Engineer: The target is a TrmB family transcriptional regulator from Staphylococcus: MTLEQRVLLAFENAEQFTYKDVANEFQIKQQYAKTILSRLKTKEKIESTDKGFWKVIQNEITYSTNERKKQVLQEQFEHLAELNQESTDATEIEERIKLMIRLANLF

The starting antibody Fv, numbered sequentially along each chain, is: VH: EVQLQQSGAELVRAGSSVKMSCKASGYDFEFYNMNWVKQRPGQGLEWIGYILPLIGYAKYNEKFKGKTTLTVDKSSSTAYMQLRSLTSEDSAVYFCARPRNPYYNALFEYWGQGTTLTVSS VL: DISMTQGTSSLSARLGDRVTISCRASQDIFKVLNWYQQKPDGTVSLLIYYSRILISGVPSRFSGSGSGTDYSLTISTLEQEDIATYFCQQIYKSPTTFGGGTKLEIK

Structure prediction before any mutation:
């Protein structure tokens, strides 16, 4: 699990939390905690409850059809890239790239 | 209400194959990974793998690659697990399990009742 | 792979006792540890995630704690319905792995 995922898990049920709470929980610098929260806000995984206070967005609001497709597509690209790095078969490599392009066009 | 209903107990001969099912209801089947877990007495629980129904993408624990095939039928909201070349080591209870949310694959909040597989000589 | 060890495979206690079940990871899992209950009929339920967070509807007599490699599940006042096998699980790294279980029995 990534640090971003662990932040979401740790504070899933918190009524509110701050960057200092994140820094304390994970023993990281406060500036790095701010960076993580900025990324999570951009991804719409957390919302502001007041200035400097955050809450994890729960359930269906966080996991739209388009977001789930993007997540799966990213996982597929990473997996296919690993297979292509280890393959010497140009036909297999080309077919995997074509699959990735076809999946991207389903958005 | 999320429910996972698994197929009935199986008694099969060594060397054959078996396919068991997990029918899901009460949620959007396509967007949650369906995980499978093996339970043998004395060996605890082992994660087999998952399948994402949206695109049919399966990921396997290396220990179970070559033994297992995970598939889905989206129209019936049913996940399937096939086990091949059965031996006595495959005798176990098999669970399907769904994560709490799509973001954390391995946090299994919902479980099927289990399917008992007995492999005879 | 991260191995999970529950040092006690079977534990006997009386109704009303305080019970503690231990779980040790082969490396730091950063509190990303879950607890499951399997009733005698085979039914499996998630009790606790992130080492300490109770699932909605789980009785408050259950609690979890720990960090690093050492974790525990505590039942403050044992009740008849708590007779089950308890499994820990790490989800920090793939493949997810489980402890061998601790069967809880009444004296």
């Amino acid at each position: 699990m990534t640090l971003e995922q662990r932040v979401l898990l740790a504070f899933e049920n918190a009524e509110q939390f701050t960057y200092k709470d994140v820094a304390n929980e994970f023993q990281i610098k406060q500036q790095y905690a701010k960076t993580i929260l900025s990324r999570l806000k951009t991804k719409e995984k957390i919302e502001s409850t007041d200035k400097g206070f955050w809450k994890v967005i729960q359930n269906e609001i966080t996991y739209s059809t388009n977001e789930r497709k993007k997540q799966v597509l990213q996982e597929q690209f990473e997996h296919l890239a690993e297979l292509n790095q280890e393959s010497t078969d140009a036909t297999e490599i080309e077919e995997r790239i074509k699959l990735m392009i076809r999946l991207a066009n389903l958005f | 209400e999320v429910q996972l209903q698994q197929s009935g107990a199986e008694l099969v001969r060594a060397g054959s194959s078996v396919k068991m099912s997990c029918k899901a209801s009460g949620y959007d089947f396509e967007f949650y990974n369906m995980n499978w877990v093996k339970q043998r007495p004395g060996q605890g629980l082992e994660w087999i793998g998952y399948i994402l129904p949206l695109i049919g993408y399966a990921k396997y624990n290396e220990k179970f690659k070559g033994k297992t095939t995970l598939t889905v039928d989206k129209s019936s909201s049913t996940a399937y697990m096939q086990l091949r070349s059965l031996t006595s080591e495959d005798s176990a209870v098999y669970f399907c399990a769904r994560p709490r949310n799509p973001y954390y694959n391995a946090l299994f909040e919902y479980w099927g009742q289990g399917t008992t597989l007995t492999v005879s000589s | 792979d991260i191995s999970m060890t529950q040092g006690t495979s079977s534990l006997s206690a009386r109704l009303g006792d305080r019970v503690t079940i231990s779980c040790r990871a082969s490396q730091d899992i950063f509190k990303v540890l879950n607890w499951y209950q399997q009733k005698p009929d085979g039914t499996v339920s998630l009790l606790i995630y992130y080492s300490r967070i109770l699932i909605s509807g789980v009785p408050s007599r259950f609690s979890g704690s720990g960090s690093g490699t050492d974790y525990s599940l505590t039942i403050s006042t044992l009740e008849q319905e708590d007779i089950a096998t308890y499994f820990c699980q790490q989800i920090y790294k793939s493949p997810t792995t489980f402890g061998g279980g601790t069967k809880l029995e009444i004296k």

Analyst: All structures and binding effects here are predicted rather than measured.

Engineer: What does heavy-chain P102Q/Y103D do?

Analyst: It scores level with the starting design, which stays the running best. In CDR-H3, Gln102 gains contact with target Val72. Asp103 keeps the backbone hydrogen bond to target Gln5 and replaces packing against target Lys45 with a salt bridge, for no net gain.

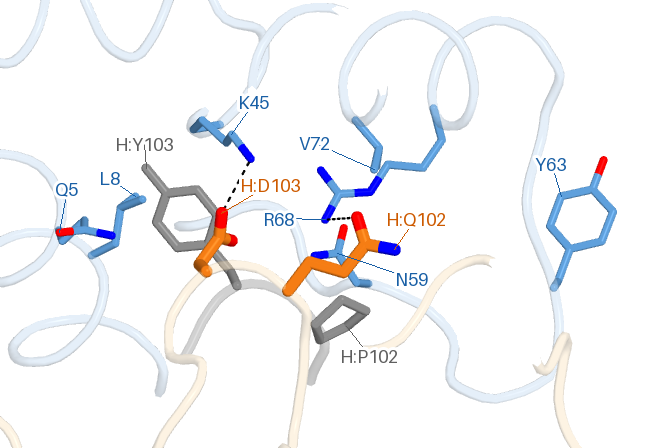
Heavy-chain P102Q/Y103D near target Gln5, Lys45 and Val72, with old side chains gray, new ones orange and target residues blue. Each close-up shows one of several predicted models, with close polar atoms joined by dashes; the description keeps to bonds found in a majority of the models.

Engineer: And heavy-chain N101I with light-chain I91V?

Analyst: The modelled interface deteriorates sharply. Ile101 only grazes target Glu12 and Asn59, polar surroundings that probably suit asparagine better. The shorter Val91 in CDR-L3 nearly loses target Met1, and heavy-chain Tyr104 leaves target Leu9. Either substitution could be responsible.

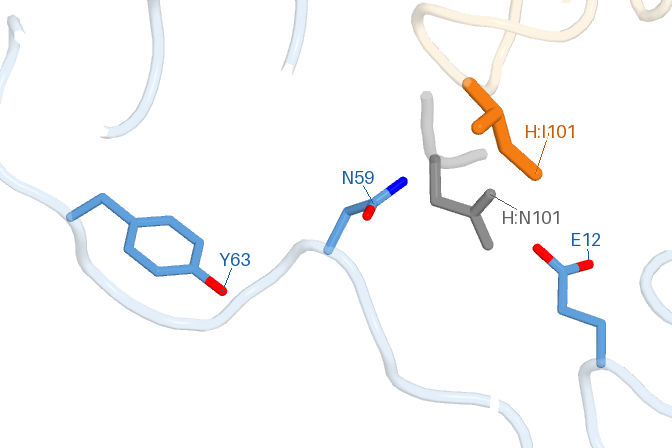
Heavy-chain N101I with target Glu12, Asn59 and Tyr63.

Engineer: What about heavy-chain N101F with light-chain I53F?

Analyst: The pair is strongly disfavored by the calculation, which finds no reliable binding arrangement. Originally, Asn101 brushes target Glu12, and Ile53 in CDR-L2 brushes target Leu9, Ala10 and Asn13. Phenyl rings may crowd these margins.

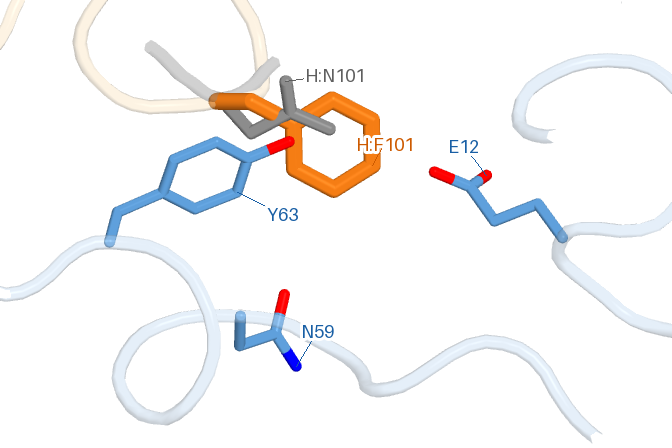
Heavy-chain N101F laid onto the earlier pose, with target Glu12, Asn59 and Tyr63.

Engineer: How does heavy-chain R100P with light-chain Y49W fare?

Analyst: It scores far below the running best, with no dependable pose. Arg100 normally forms a salt bridge with target Glu12, while framework Tyr49 rests against target Leu9 and hydrogen-bonds to Glu12 and Asn13. Proline may distort the loop, and tryptophan is bulkier and lacks the hydroxyl.

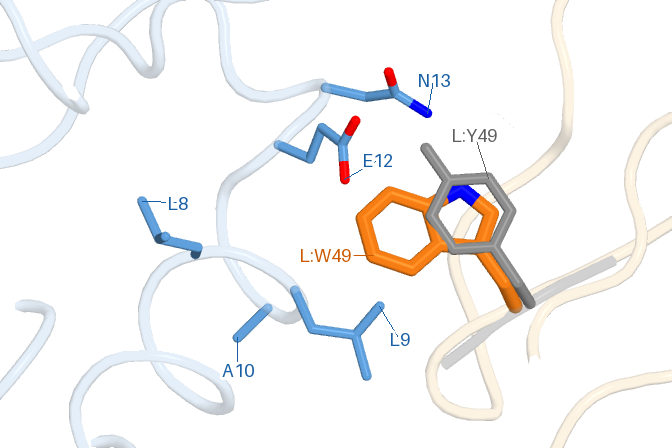
Light-chain Y49W with target Leu9, Glu12 and Asn13.

Engineer: Next is heavy-chain L54Y with light-chain Y50G.

Analyst: This design is predicted to bind much more weakly, and its placement is uncertain. Leu54 in CDR-H2 only skims target Lys69, whereas Tyr50 covers target Leu9 and Ala10 and hydrogen-bonds to Glu25. Glycine removes that whole side chain, making it the likelier cause.

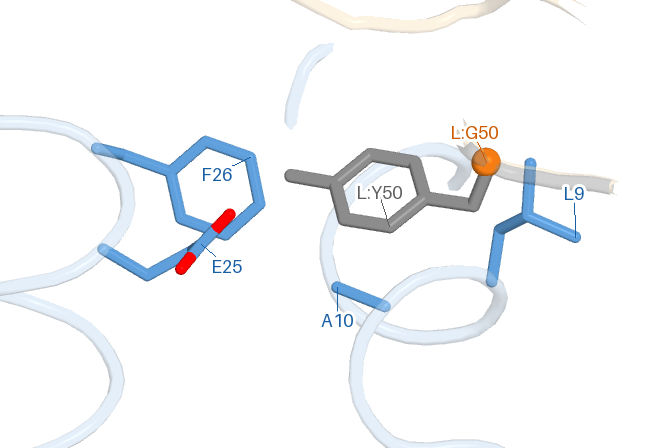
Light-chain Y50G laid onto the earlier pose, with target Leu9, Ala10 and Glu25.

Engineer: What happens with heavy-chain Y104R/L107K?

Analyst: It underperforms in silico. Tyr104 lies against target Met1, Leu8 and Leu9 and hydrogen-bonds to the Leu9 backbone; arginine retains only Leu8. Lys107 trades a faint touch on target Leu9 for a salt bridge with Glu12, apparently too little to offset the lost hydrophobic cover.

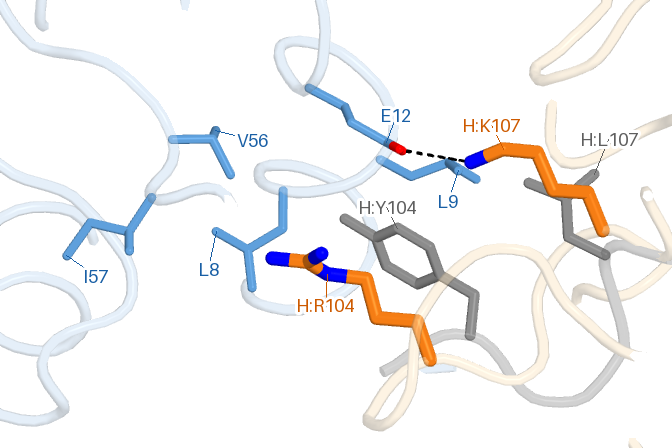
Heavy-chain Y104R/L107K with target Leu8, Leu9 and Glu12, the old binder laid onto the new pose.

Engineer: And heavy-chain N33I/R100M?

Analyst: The prediction is essentially unchanged. Position 33 in CDR-H1 has no lasting contact either way, and Met100 gives up the salt bridge to target Glu12. Heavy-chain Tyr50 and Tyr57 gain hydrogen bonds to target His79 and Arg96, respectively, which may compensate. That bridge therefore seems dispensable.

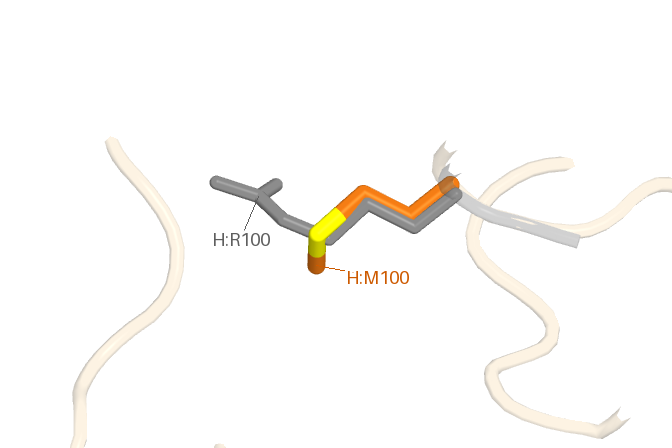
Heavy-chain R100M, the old binder laid onto the new pose, with no target residue close enough to draw.

Engineer: What about heavy-chain P102G/Y103R?

Analyst: The modelled interface improves, and this becomes the running best. Position 103 leaves target Gln5 and Lys45 and hydrogen-bonds to Asn59 and the Ile57 backbone, which suits arginine's long reach and donor groups. Gly102 only brushes target Arg68 and Glu75, but may let the loop adjust. Heavy-chain Tyr50 also engages target His79. Neither substitution alone can be credited.

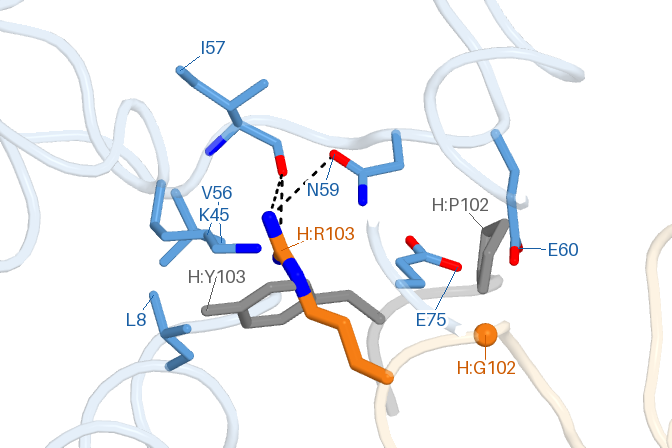
Heavy-chain P102G/Y103R with target Ile57, Asn59 and Glu75.

Engineer: On that background, how does heavy-chain L54Y with light-chain F30S do?

Analyst: It scores about the same, so neither is kept. Tyr54 retains target Leu73 and exchanges Gln76 for Leu106, while Ser30 in CDR-L1 still touches target Arg6, as phenylalanine does. Tolerance of Tyr54 here points further to light-chain Y50G as the earlier problem.

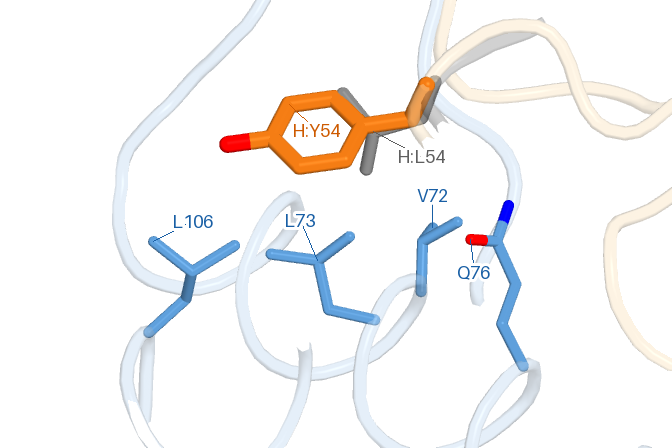
Heavy-chain L54Y with target Leu73, Gln76 and Leu106.

Engineer: And heavy-chain I55M with light-chain K31M?

Analyst: The design underperforms badly in silico and has no trustworthy pose. In the running best, Ile55 sits against target Arg102 and Leu103, and Lys31 forms a salt bridge with target Glu25. Losing that charge could matter, as could replacing a branched side chain with a flexible one.

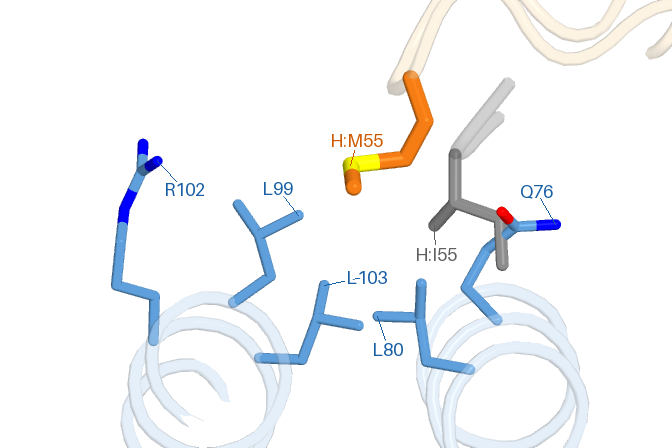
Heavy-chain I55M with target Leu99, Arg102 and Leu103.

Engineer: What does heavy-chain G102P/Y104F do?

Analyst: It ties with the running best. The restored Pro102 contacts target Asn59 and Val72. Phe104 loses the hydrogen bonds to the target backbone but still covers Met1, Gln5, Leu8 and Leu9. This suggests the ring matters more than its hydroxyl, and that Gly102 is not essential.

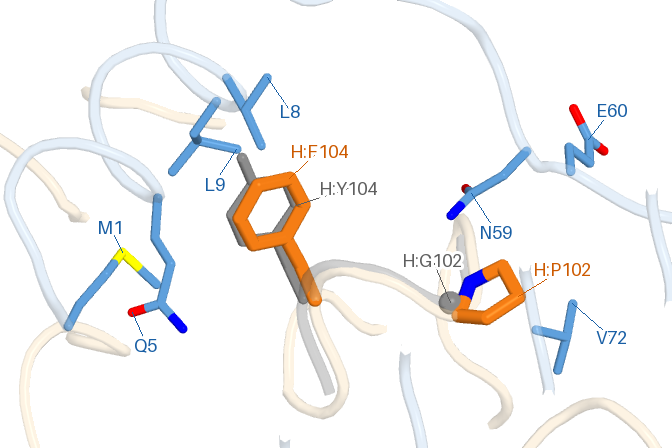
Heavy-chain G102P/Y104F with target Met1, Leu8, Leu9 and Val72.

Engineer: How about heavy-chain R103V with light-chain Y50V?

Analyst: Predicted binding is far weaker. Val103 meets target Val72 and Glu75 but loses the hydrogen bonds to Ile57 and Asn59. Val50 keeps target Leu9 and Ala10 but lets go of Glu25, as does light-chain Lys31. Hydrophobic contact alone seems insufficient at one or both positions.

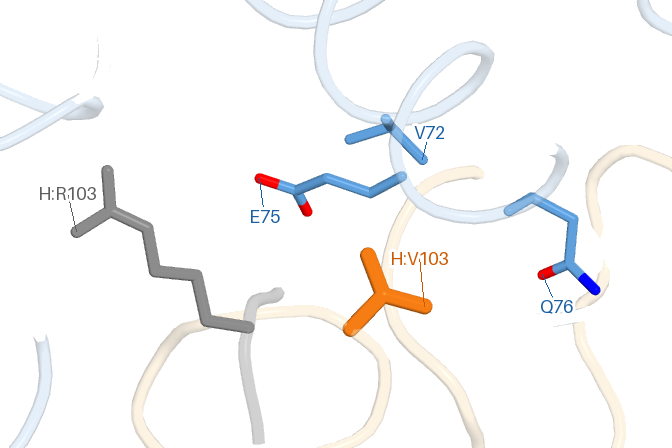
Heavy-chain R103V with target Val72, Glu75 and Gln76, the old binder laid onto the new pose.

Engineer: And heavy-chain I55L/Y104H?

Analyst: The calculation shows no clear preference. Leu55 keeps target Arg102 and Leu103 and adds Leu99, though the backbone hydrogen bond to Arg102 goes. His104 still covers target Met1, Leu8 and Leu9 and hydrogen-bonds to the Gln5 backbone, again suggesting that a ring suits this patch.

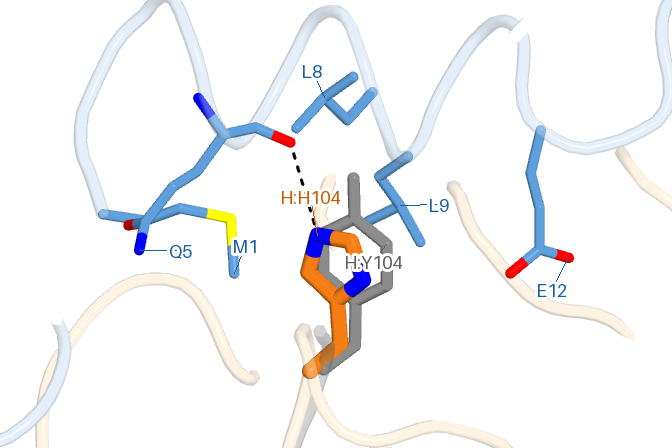
Heavy-chain I55L/Y104H, shown at position 104 with target Met1, Gln5, Leu8 and Leu9.

Engineer: What about heavy-chain F31K with light-chain Y92S?

Analyst: It scores below the running best, and the pose shifts. Phe31 lies against target Arg68, Lys69 and Val72, whereas lysine merely grazes Tyr63, perhaps repelled by those positive charges. Ser92 keeps the backbone hydrogen bond to target Met1 but loses contact with Arg6.

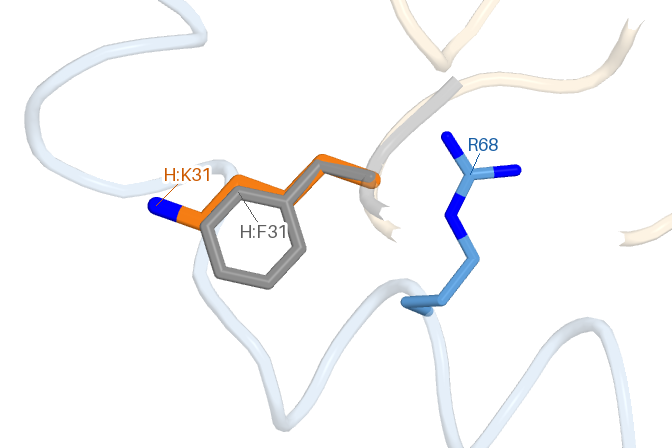
Heavy-chain F31K with target Arg68, the old binder laid onto the new pose.

Engineer: How does heavy-chain N105M with light-chain I53H fare?

Analyst: It is predicted to bind more tightly and becomes the running best. Met105 reaches target His79, where asparagine has no stable contact. His53 turns a marginal touch into a hydrogen bond to the target Ala10 backbone, something isoleucine's side chain cannot offer. Either or both may supply the gain.

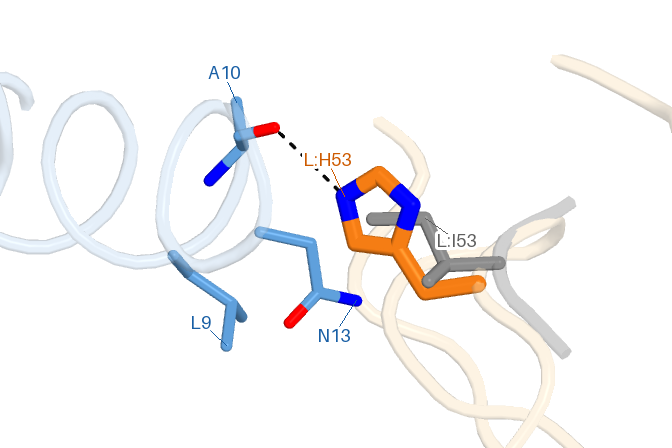
Light-chain I53H with target Leu9, Ala10 and Asn13.

Engineer: Then heavy-chain I55Q with light-chain R52H?

Analyst: The modelled interface deteriorates greatly. Position 55 leaves hydrophobic target Leu103 for Gln76, and His52, shorter and mostly uncharged, loses arginine's salt bridge to target Glu25. Both losses are plausible causes.

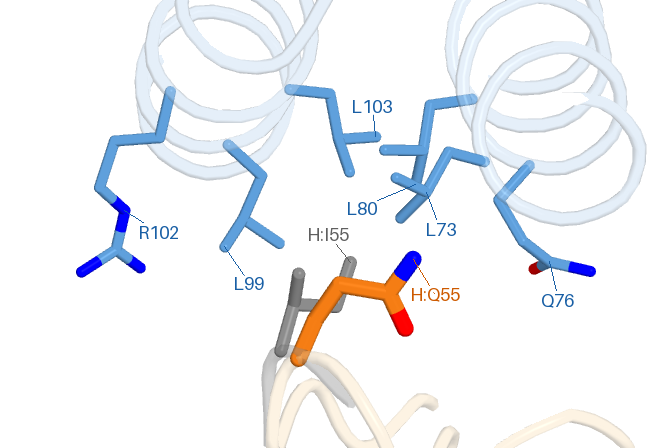
Heavy-chain I55Q with target Gln76, Leu99 and Leu103.

Engineer: And heavy-chain R103P with light-chain Y50I?

Analyst: The calculation heavily disfavors it and settles on no credible pose. In the running best, Arg103 touches target Leu8, hydrogen-bonds to the Ile57 backbone and forms a salt bridge with Glu75. Proline cannot replace those polar bonds, nor isoleucine the one between light-chain Tyr50 and target Glu25.

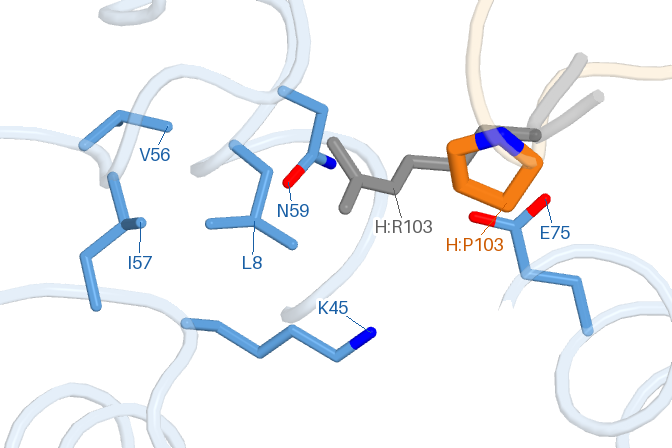
Heavy-chain R103P with target Leu8, Ile57 and Glu75.

Engineer: Which design is best overall?

Analyst: The one carrying heavy-chain P102G/Y103R/N105M and light-chain I53H. It far outperforms the start in silico, with a confidently modelled interface: VH: EVQLQQSGAELVRAGSSVKMSCKASGYDFEFYNMNWVKQRPGQGLEWIGYILPLIGYAKYNEKFKGKTTLTVDKSSSTAYMQLRSLTSEDSAVYFCARPRNGRYMALFEYWGQGTTLTVSS VL: DISMTQGTSSLSARLGDRVTISCRASQDIFKVLNWYQQKPDGTVSLLIYYSRHLISGVPSRFSGSGSGTDYSLTISTLEQEDIATYFCQQIYKSPTTFGGGTKLEIK

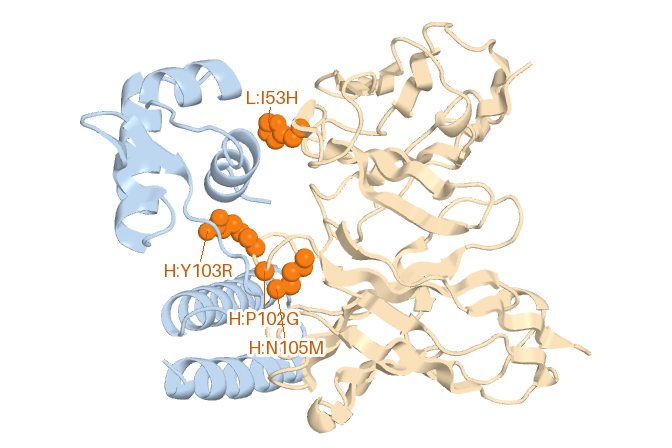
The final complex, target pale blue and binder pale orange, with changed side chains as orange spheres.

Engineer: What does this target want from a binder?

Analyst: The predictions favor a ring at heavy-chain 104 over target Met1 and Leu9, whether tyrosine, phenylalanine or histidine. Around target Glu25, they favor light-chain Tyr50 supported by positively charged Lys31 and Arg52, with light-chain Tyr49 bonding to target Glu12 and Asn13.

They also favor heavy-chain Arg103 reaching target Ile57 and Glu75, heavy-chain Met105 against target His79, and a donor such as light-chain His53 at the target Ala10 backbone. On the heavy chain, isoleucine or leucine at 55 suits target Leu103, and Phe31 suits target Lys69 and Val72.

The predictions argue against giving up bonds to target Glu25, putting large hydrophobic residues at heavy-chain 101 or proline at 100 or 103, and placing positive charge at heavy-chain 31 or 104. Because the substitutions come in pairs, these preferences for single positions remain inferences.